# Antibody replacements against an antibiotic biosynthesis monooxygenase family protein

The target is an antibiotic biosynthesis monooxygenase family protein from Gammaproteobacteria. Its site is mostly helical, with adjoining loops and a little strand, and mixes charged and hydrophobic side chains.

Target sequence: MYTVLYRWKIHHGKQDAFISGWEVITDHYLANHGALGARLHKISDNNFAAYAQWASKEARDIAFSLNDAPQQAVEKMQESIISSLYPIEMYVISDKLNYNKAKQSNA

Starting antibody Fv: VH: EVQLVQSGAEVKKPGSSVKVSCKASGYNFTDLAVHWVRQAPGQGLEWIGEIRVKKGKTNYNQKFKDRATLTVDKSTSTAYMELSSLRSEDTAVYYCARFGGPRSSSTLQDIWGQGTLVTVSS VL: DIQMTQSPSSVSASVGDRVTITCKASQGIFFFLAWYQQKPGKSPKLLIYALFNRQSGVPSRFSDSGSGTDFTLTISSLQPEDFATYFCQQQLRRPRTFGGGTKVEIK

Structure prediction before any mutation:
Amino acid sequence: MYTVLYRWKIHHGKQDAFISGWEVITDHYLANHGALGARLHKISDNNFAAYAQWASKEARDIAFSLNDAPQQAVEKMQESIISSLYPIEMYVISDKLNYNKAKQSNA
Amino acid sequence: EVQLVQSGAEVKKPGSSVKVSCKASGYNFTDLAVHWVRQAPGQGLEWIGEIRVKKGKTNYNQKFKDRATLTVDKSTSTAYMELSSLRSEDTAVYYCARFGGPRSSSTLQDIWGQGTLVTVSS
Amino acid sequence: DIQMTQSPSSVSASVGDRVTITCKASQGIFFFLAWYQQKPGKSPKLLIYALFNRQSGVPSRFSDSGSGTDFTLTISSLQPEDFATYFCQQQLRRPRTFGGGTKVEIK
Repeated sequence: MYTVLYRWKIHHGKQDAFISGWEVITDHYLANHGALGARLHKISDNNFAAYAQWASKEARDIAFSLNDAPQQAVEKMQESIISSLYPIEMYVISDKLNYNKAKQSNA
Repeated sequence: EVQLVQSGAEVKKPGSSVKVSCKASGYNFTDLAVHWVRQAPGQGLEWIGEIRVKKGKTNYNQKFKDRATLTVDKSTSTAYMELSSLRSEDTAVYYCARFGGPRSSSTLQDIWGQGTLVTVSS
Repeated sequence: DIQMTQSPSSVSASVGDRVTITCKASQGIFFFLAWYQQKPGKSPKLLIYALFNRQSGVPSRFSDSGSGTDFTLTISSLQPEDFATYFCQQQLRRPRTFGGGTKVEIK
């Protein structure tokens, strides 16, 4: 399982625009490319991280080479960002997430 | 071996059109896009546009939108760039390219065609 | 469109010299910058993409730095095969735009 950690610092007051843009772009990759889903995390008011899963590194490279996410969402997200840390590419070597347990507690 | 091989040089009169071909080999042509870039003599590089092969979806540099047409033939793994209403300032070397990802991932390398000189003169 | 301003337009240098080329974007492009080398009569060759990522086969004497709007390519010890024209390219938004080029010439 190929995974990527993204981290951003965003402009004050741009949280909703950033989140909205990120959601549209993420849905695009999930629907149209080899993305397997992502979670967006708030670190603080102006700092966010996302953990994304992909079928493979090659699937992500193809998706980003095509660069075909909706332009308005891309621009909205990019204009919200002060800085973007270099993404960390990772492979899952042990998985202890209990998705069914979390789903049961929220039901 | 991954290659992009372009058609030969052309000499054209002002007002005419040119169609440059770009044959791909050694990779899955339909998974990716073909980009077109030109370079006038002694000048820098100028992006013309791209075509995403699978669906034929194009994006053009606004400068060329009214004159450039990008197409593909999936059966021959060939991309085409047609430029109409040629002017002397369209004299340039035209490149096709497959670009790698623009982010920090590297399983896709840049591949460029050898270039096609188009000379527009009366 | 994002304009890329490259300087100097040319530099005369000797083998062994350190050469520095700068590229400035008209708006922030984070780390979405590429550097190309082009020799006369040849197609461009990718050297470095997305900061710090040398293309396979590119010598370690080529490095880059920068972020946001200001970027630098450095050739730490110029070799005879390095006399060429160098271009930066932003990869953040369409149209993809290139700097005007820097011709590195033998002194």

Numbering is sequential along each chain. All structures and binding effects are computed, with nothing measured in an assay. Each round alters the parent, the best design so far, and only improvements are carried forward.

## Round 1: VH Ser104 to Asp

What does an acid do here in CDR-H3?

Result: Predicted binding is about the same. Asp keeps serine's contact with target Pro87 and adds a salt bridge to target Arg60, perhaps offset by the cost of desolvating the charge.

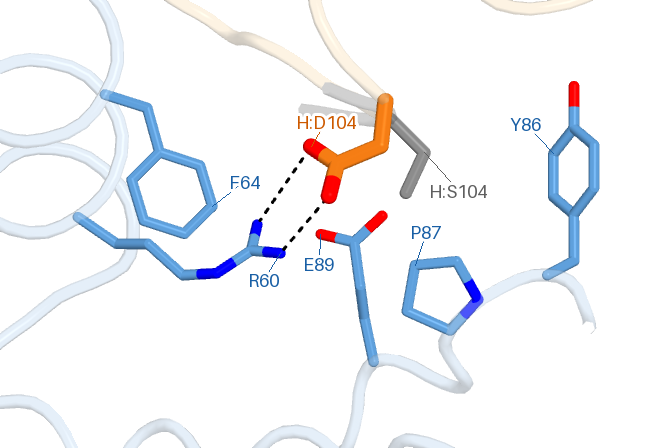
VH Ser104 (gray) to Asp (orange), with target Arg60 and Pro87 (blue). These views use one predicted model apiece and draw its polar contacts as dashes; some don't hold up in repeat predictions, and the text doesn't count them.

## Round 2: VH Ser104 to Tyr

How does a ring fare instead?

Result: The predicted effect is negative. Tyr reaches beyond target Pro87 to Tyr86 and Glu89, but its bulk may suit the loop poorly.

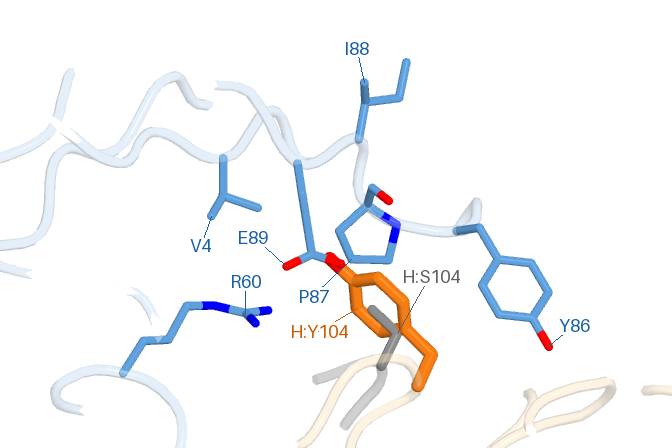
VH Ser104 to Tyr, with target Tyr86, Pro87 and Glu89.

## Round 3: VH Ser105 to Thr

Does an extra methyl group matter next door?

Result: The modelled interface holds steady. Thr preserves hydrogen bonding to target Lys57, and its additional bonds, to that residue and target Glu89, bring no evident benefit.

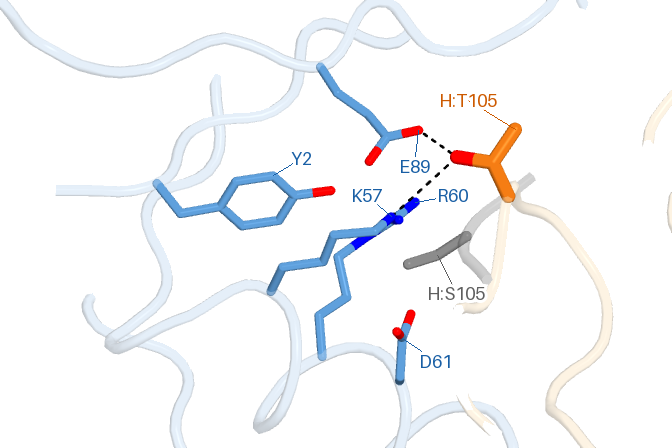
VH Ser105 to Thr, with target Lys57 and Glu89.

## Round 4: VH Leu108 to Asp

What if this CDR-H3 position becomes charged?

Result: The replacement is predicted to destabilize the complex greatly. Leu rests against target Asp61 and Ile62, whereas the variant cannot be placed reliably. Lost hydrophobic contact and repulsion from target Asp61 are plausible causes.

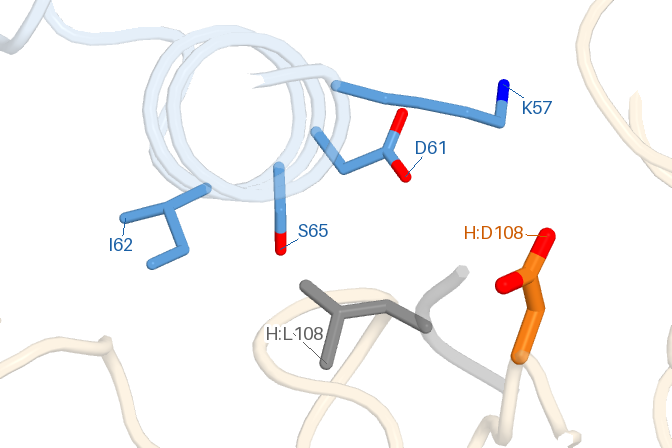
VH Leu108 to Asp, with target Asp61 and Ile62.

## Round 5: VH Gly100 to Asn, Gly101 to Tyr and Ser104 to Lys

How does CDR-H3 respond to three larger residues?

Result: The predicted effect is strongly negative. In the parent, both glycines graze target Ser65, and VH Ser104 meets target Pro87. The variant has no dependable pose. Crowding is possible, but no single replacement can be blamed.

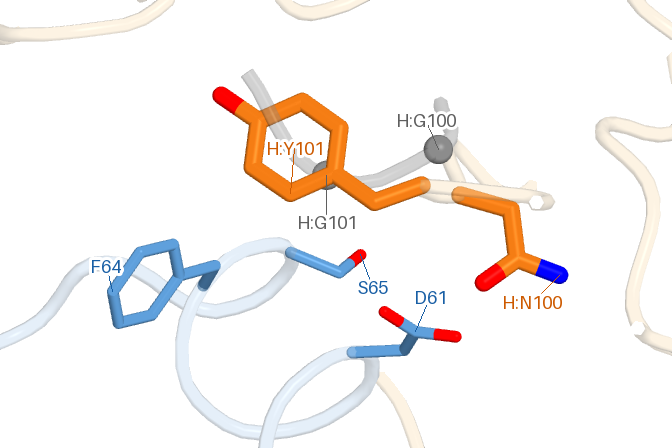
VH Gly100 to Asn and Gly101 to Tyr, with target Asp61, Phe64 and Ser65.

## Round 6: VH Arg103 to Tyr

What comes of trading a CDR-H3 charge for a ring?

Result: The variant is predicted to bind more tightly and becomes the parent. Arg only brushes target Arg60 and Phe64, while Tyr packs against both and target Pro87. This packing apparently outweighs the loss of two backbone hydrogen bonds and the salt bridge from VH Arg52 to target Asp68.

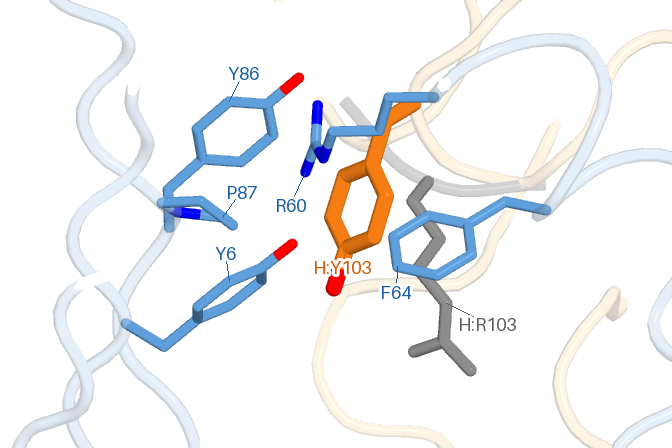
VH Arg103 to Tyr, with target Arg60, Phe64 and Pro87.

## Round 7: VH Tyr103 to Asp

How does an acid compare with that ring?

Result: The modelled interface deteriorates. Asp forms a salt bridge with target Arg60 and still touches target Phe64 and Pro87, and the VH Arg52 bridge returns. Tyrosine's broad surface seems worth more than these charge pairs.

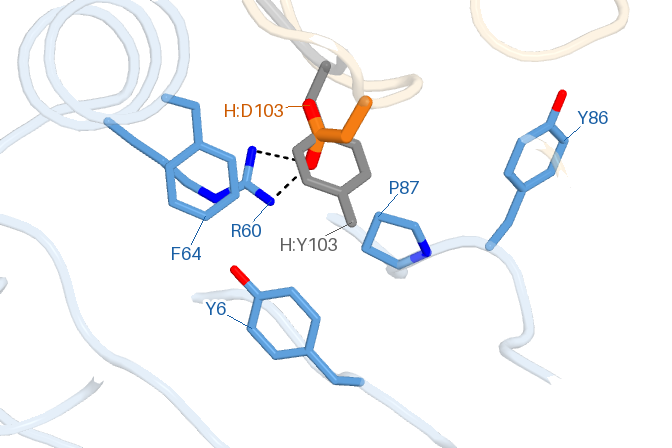
VH Tyr103 to Asp, with target Arg60, Phe64 and Pro87.

## Round 8: VH Asp31 to Met, Gly100 to Ser and Pro102 to Met

What happens when CDR-H1 and CDR-H3 change together?

Result: The predicted effect is positive, making this the parent. Like their predecessors, VH Met31 skims target Ile62 and Leu66, and VH Ser100 skims target Ser65. VH residue 102 moves from target Phe64 to Asn67. The antibody shifts, restoring the VH Arg52 bridge but parting VH Tyr103 from target Pro87. No replacement can be credited alone.

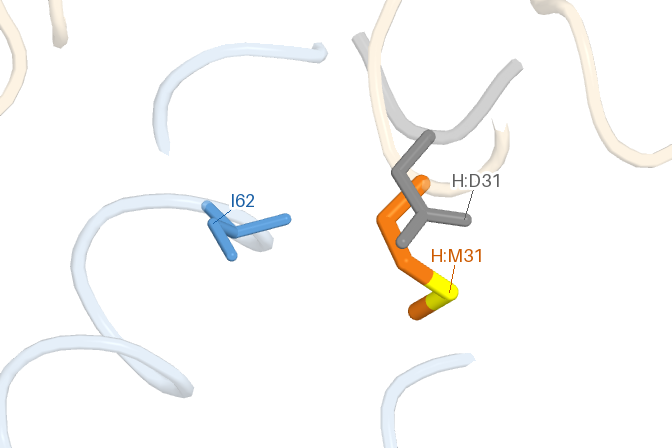
VH Asp31 to Met, with target Ile62.

## Round 9: VL Arg93 to Pro

What does proline do in CDR-L3?

Result: This design is predicted to bind far more weakly. Arg's salt bridge to target Glu75 disappears, Pro hardly reaches target Asn67 and Gln78, and the pose changes. Both lost charge and a constrained backbone may contribute.

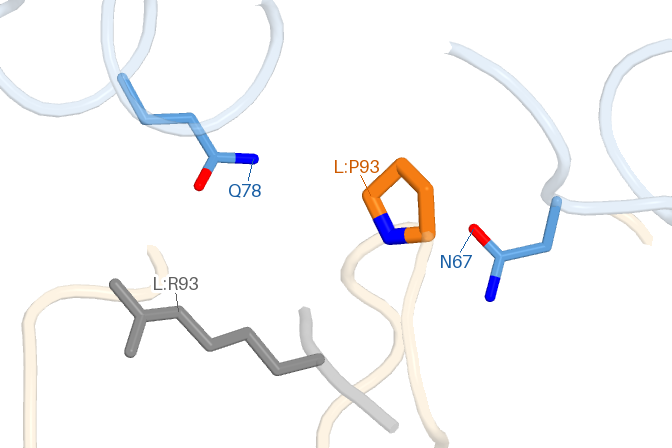
VL Arg93 to Pro, with target Asn67 and Gln78 and the old binder overlaid on the new pose.

## Round 10: VH Met102 to Pro

What if this CDR-H3 position returns to proline?

Result: The modelled interface improves, and the variant becomes the parent. Both residues contact target Asn67, while VL Arg93 gains contact with target Gln71. Proline may steady this loop, suggesting that round 8 owes its gain to VH Met31, Ser100 or both.

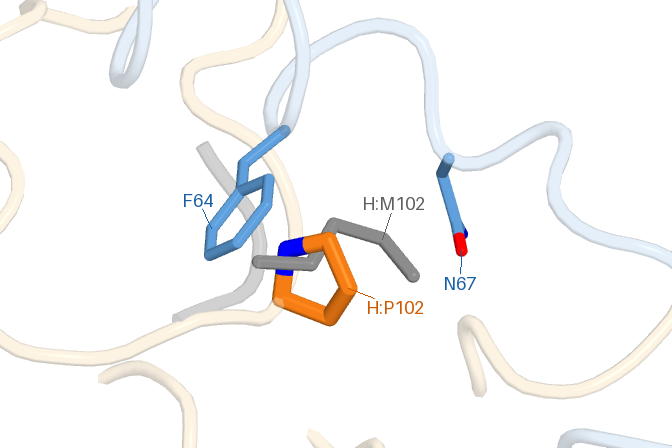
VH Met102 to Pro, with target Phe64 and Asn67.

## Round 11: VH Tyr103 to Ile

How does a branched hydrophobic residue compare?

Result: The predicted effect is large and negative. Ile keeps Tyr's contact with target Phe64 and adds target Asp61, but the antibody moves, separating VH Met31 from target Ile62 and VH Pro102 from target Asn67. Aromatic shape seems to matter beyond hydrophobicity.

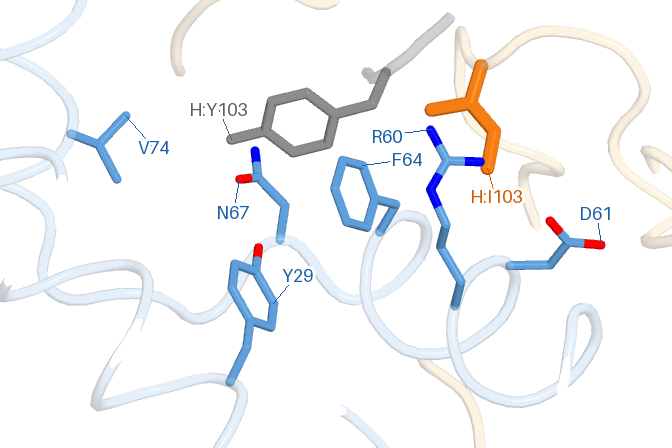
VH Tyr103 to Ile, with target Asp61 and Phe64.

## Round 12: VH Leu32 to Phe, VL Leu92 to Asn and VL Arg96 to Gly

What follows from altering CDR-H1 and CDR-L3 at once?

Result: The modelled interface deteriorates sharply. VH Phe32 retains target Ile62 and adds Ser65. VL Asn92 loses leucine's packing against target Glu75, and VL Gly96 gives up a faint contact with target Asn67. The pose also shifts, and the individual effects cannot be separated.

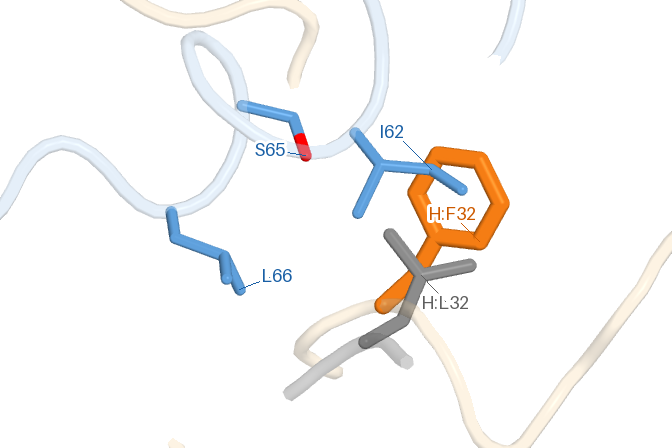
VH Leu32 to Phe, with target Ile62, Ser65 and Leu66.

## Round 13: VL Leu92 to Thr

What if this CDR-L3 leucine changes alone?

Result: The antibody is predicted to bind much more weakly. Leu lies against target Glu75 and makes a backbone hydrogen bond to target Gln71. In a shifted pose, Thr merely grazes target Gln71 and Gln78. Leucine's longer nonpolar side chain may help seat the loop.

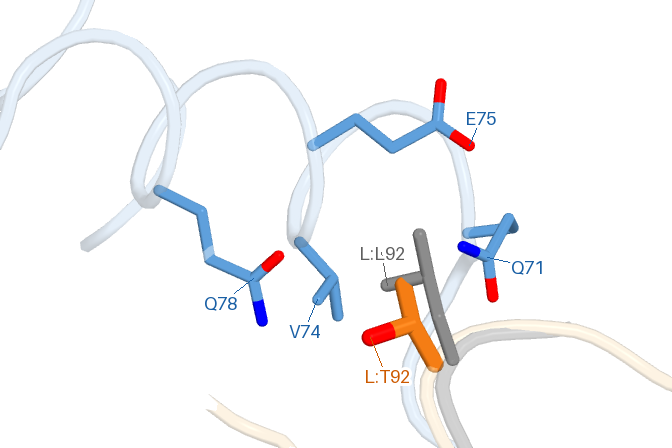
VL Leu92 to Thr, with target Gln71, Glu75 and Gln78.

## Round 14: VH Ser106 to His

How does histidine fare in CDR-H3?

Result: It is predicted to destabilize the complex severely. Both residues touch target Asp61 only lightly, but neighboring VH Ser104 and Ser105 lose their hold on target Tyr86. The larger side chain may distort the loop.

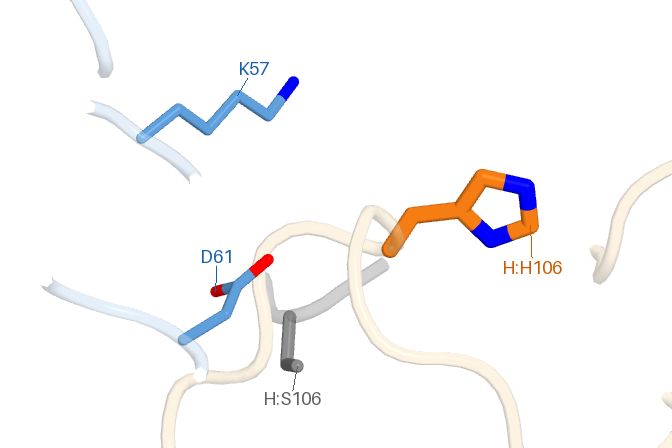
VH Ser106 to His, with target Lys57 and Asp61.

## Round 15: VH Ser105 to Val

What happens with a nonpolar residue here?

Result: The predicted effect is roughly neutral. Val loses serine's hydrogen bonds to target Arg60 and Tyr86, keeps the backbone bond to target Lys57, and sits against target Tyr86, Pro87 and Glu89. That packing and a bond from VL Asn53 to target Tyr86 may compensate.

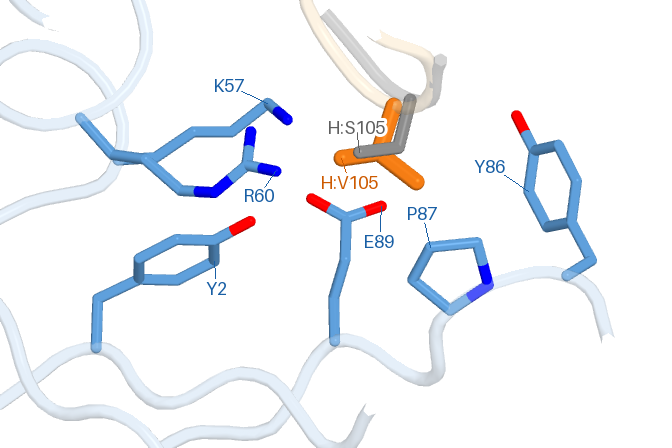
VH Ser105 to Val, with target Lys57, Tyr86, Pro87 and Glu89.

## The final design

The best design comes from round 10 and is predicted to bind far more tightly than the start. It carries VH Asp31 to Met, Gly100 to Ser and Arg103 to Tyr.

Final sequence: VH: EVQLVQSGAEVKKPGSSVKVSCKASGYNFTMLAVHWVRQAPGQGLEWIGEIRVKKGKTNYNQKFKDRATLTVDKSTSTAYMELSSLRSEDTAVYYCARFSGPYSSSTLQDIWGQGTLVTVSS VL: DIQMTQSPSSVSASVGDRVTITCKASQGIFFFLAWYQQKPGKSPKLLIYALFNRQSGVPSRFSDSGSGTDFTLTISSLQPEDFATYFCQQQLRRPRTFGGGTKVEIK

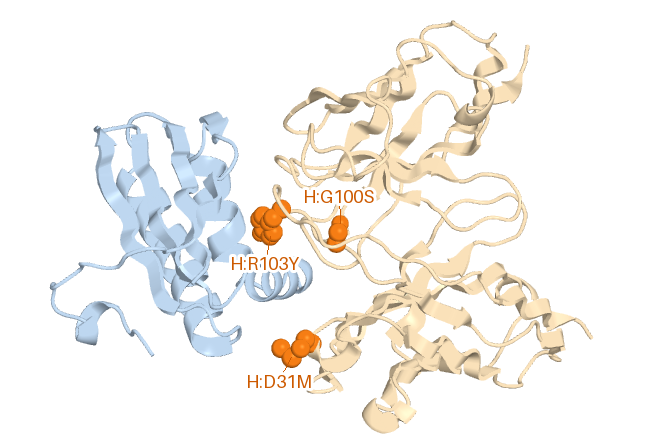
The final complex, with the target pale blue, the binder pale orange and side chains that differ from the start as orange spheres.

## What this target wants

The predictions favor an aromatic residue at VH 103 against target Phe64, proline at VH 102 beside target Asn67, and leucine at VL 92 with arginine at VL 93 around target Gln71 and Glu75. Hydrophobic VH Met31 and Leu32 cover target Ile62, while VH Arg52 pairs with target Asp68.

VH 105 accepts Ser, Thr or Val, and VH 104 accepts Ser or Asp in the starting design. The predictions disfavor bulky rings at VH 104 and 106, acids at VH 103 and 108, a short polar residue at VL 92, and proline at VL 93.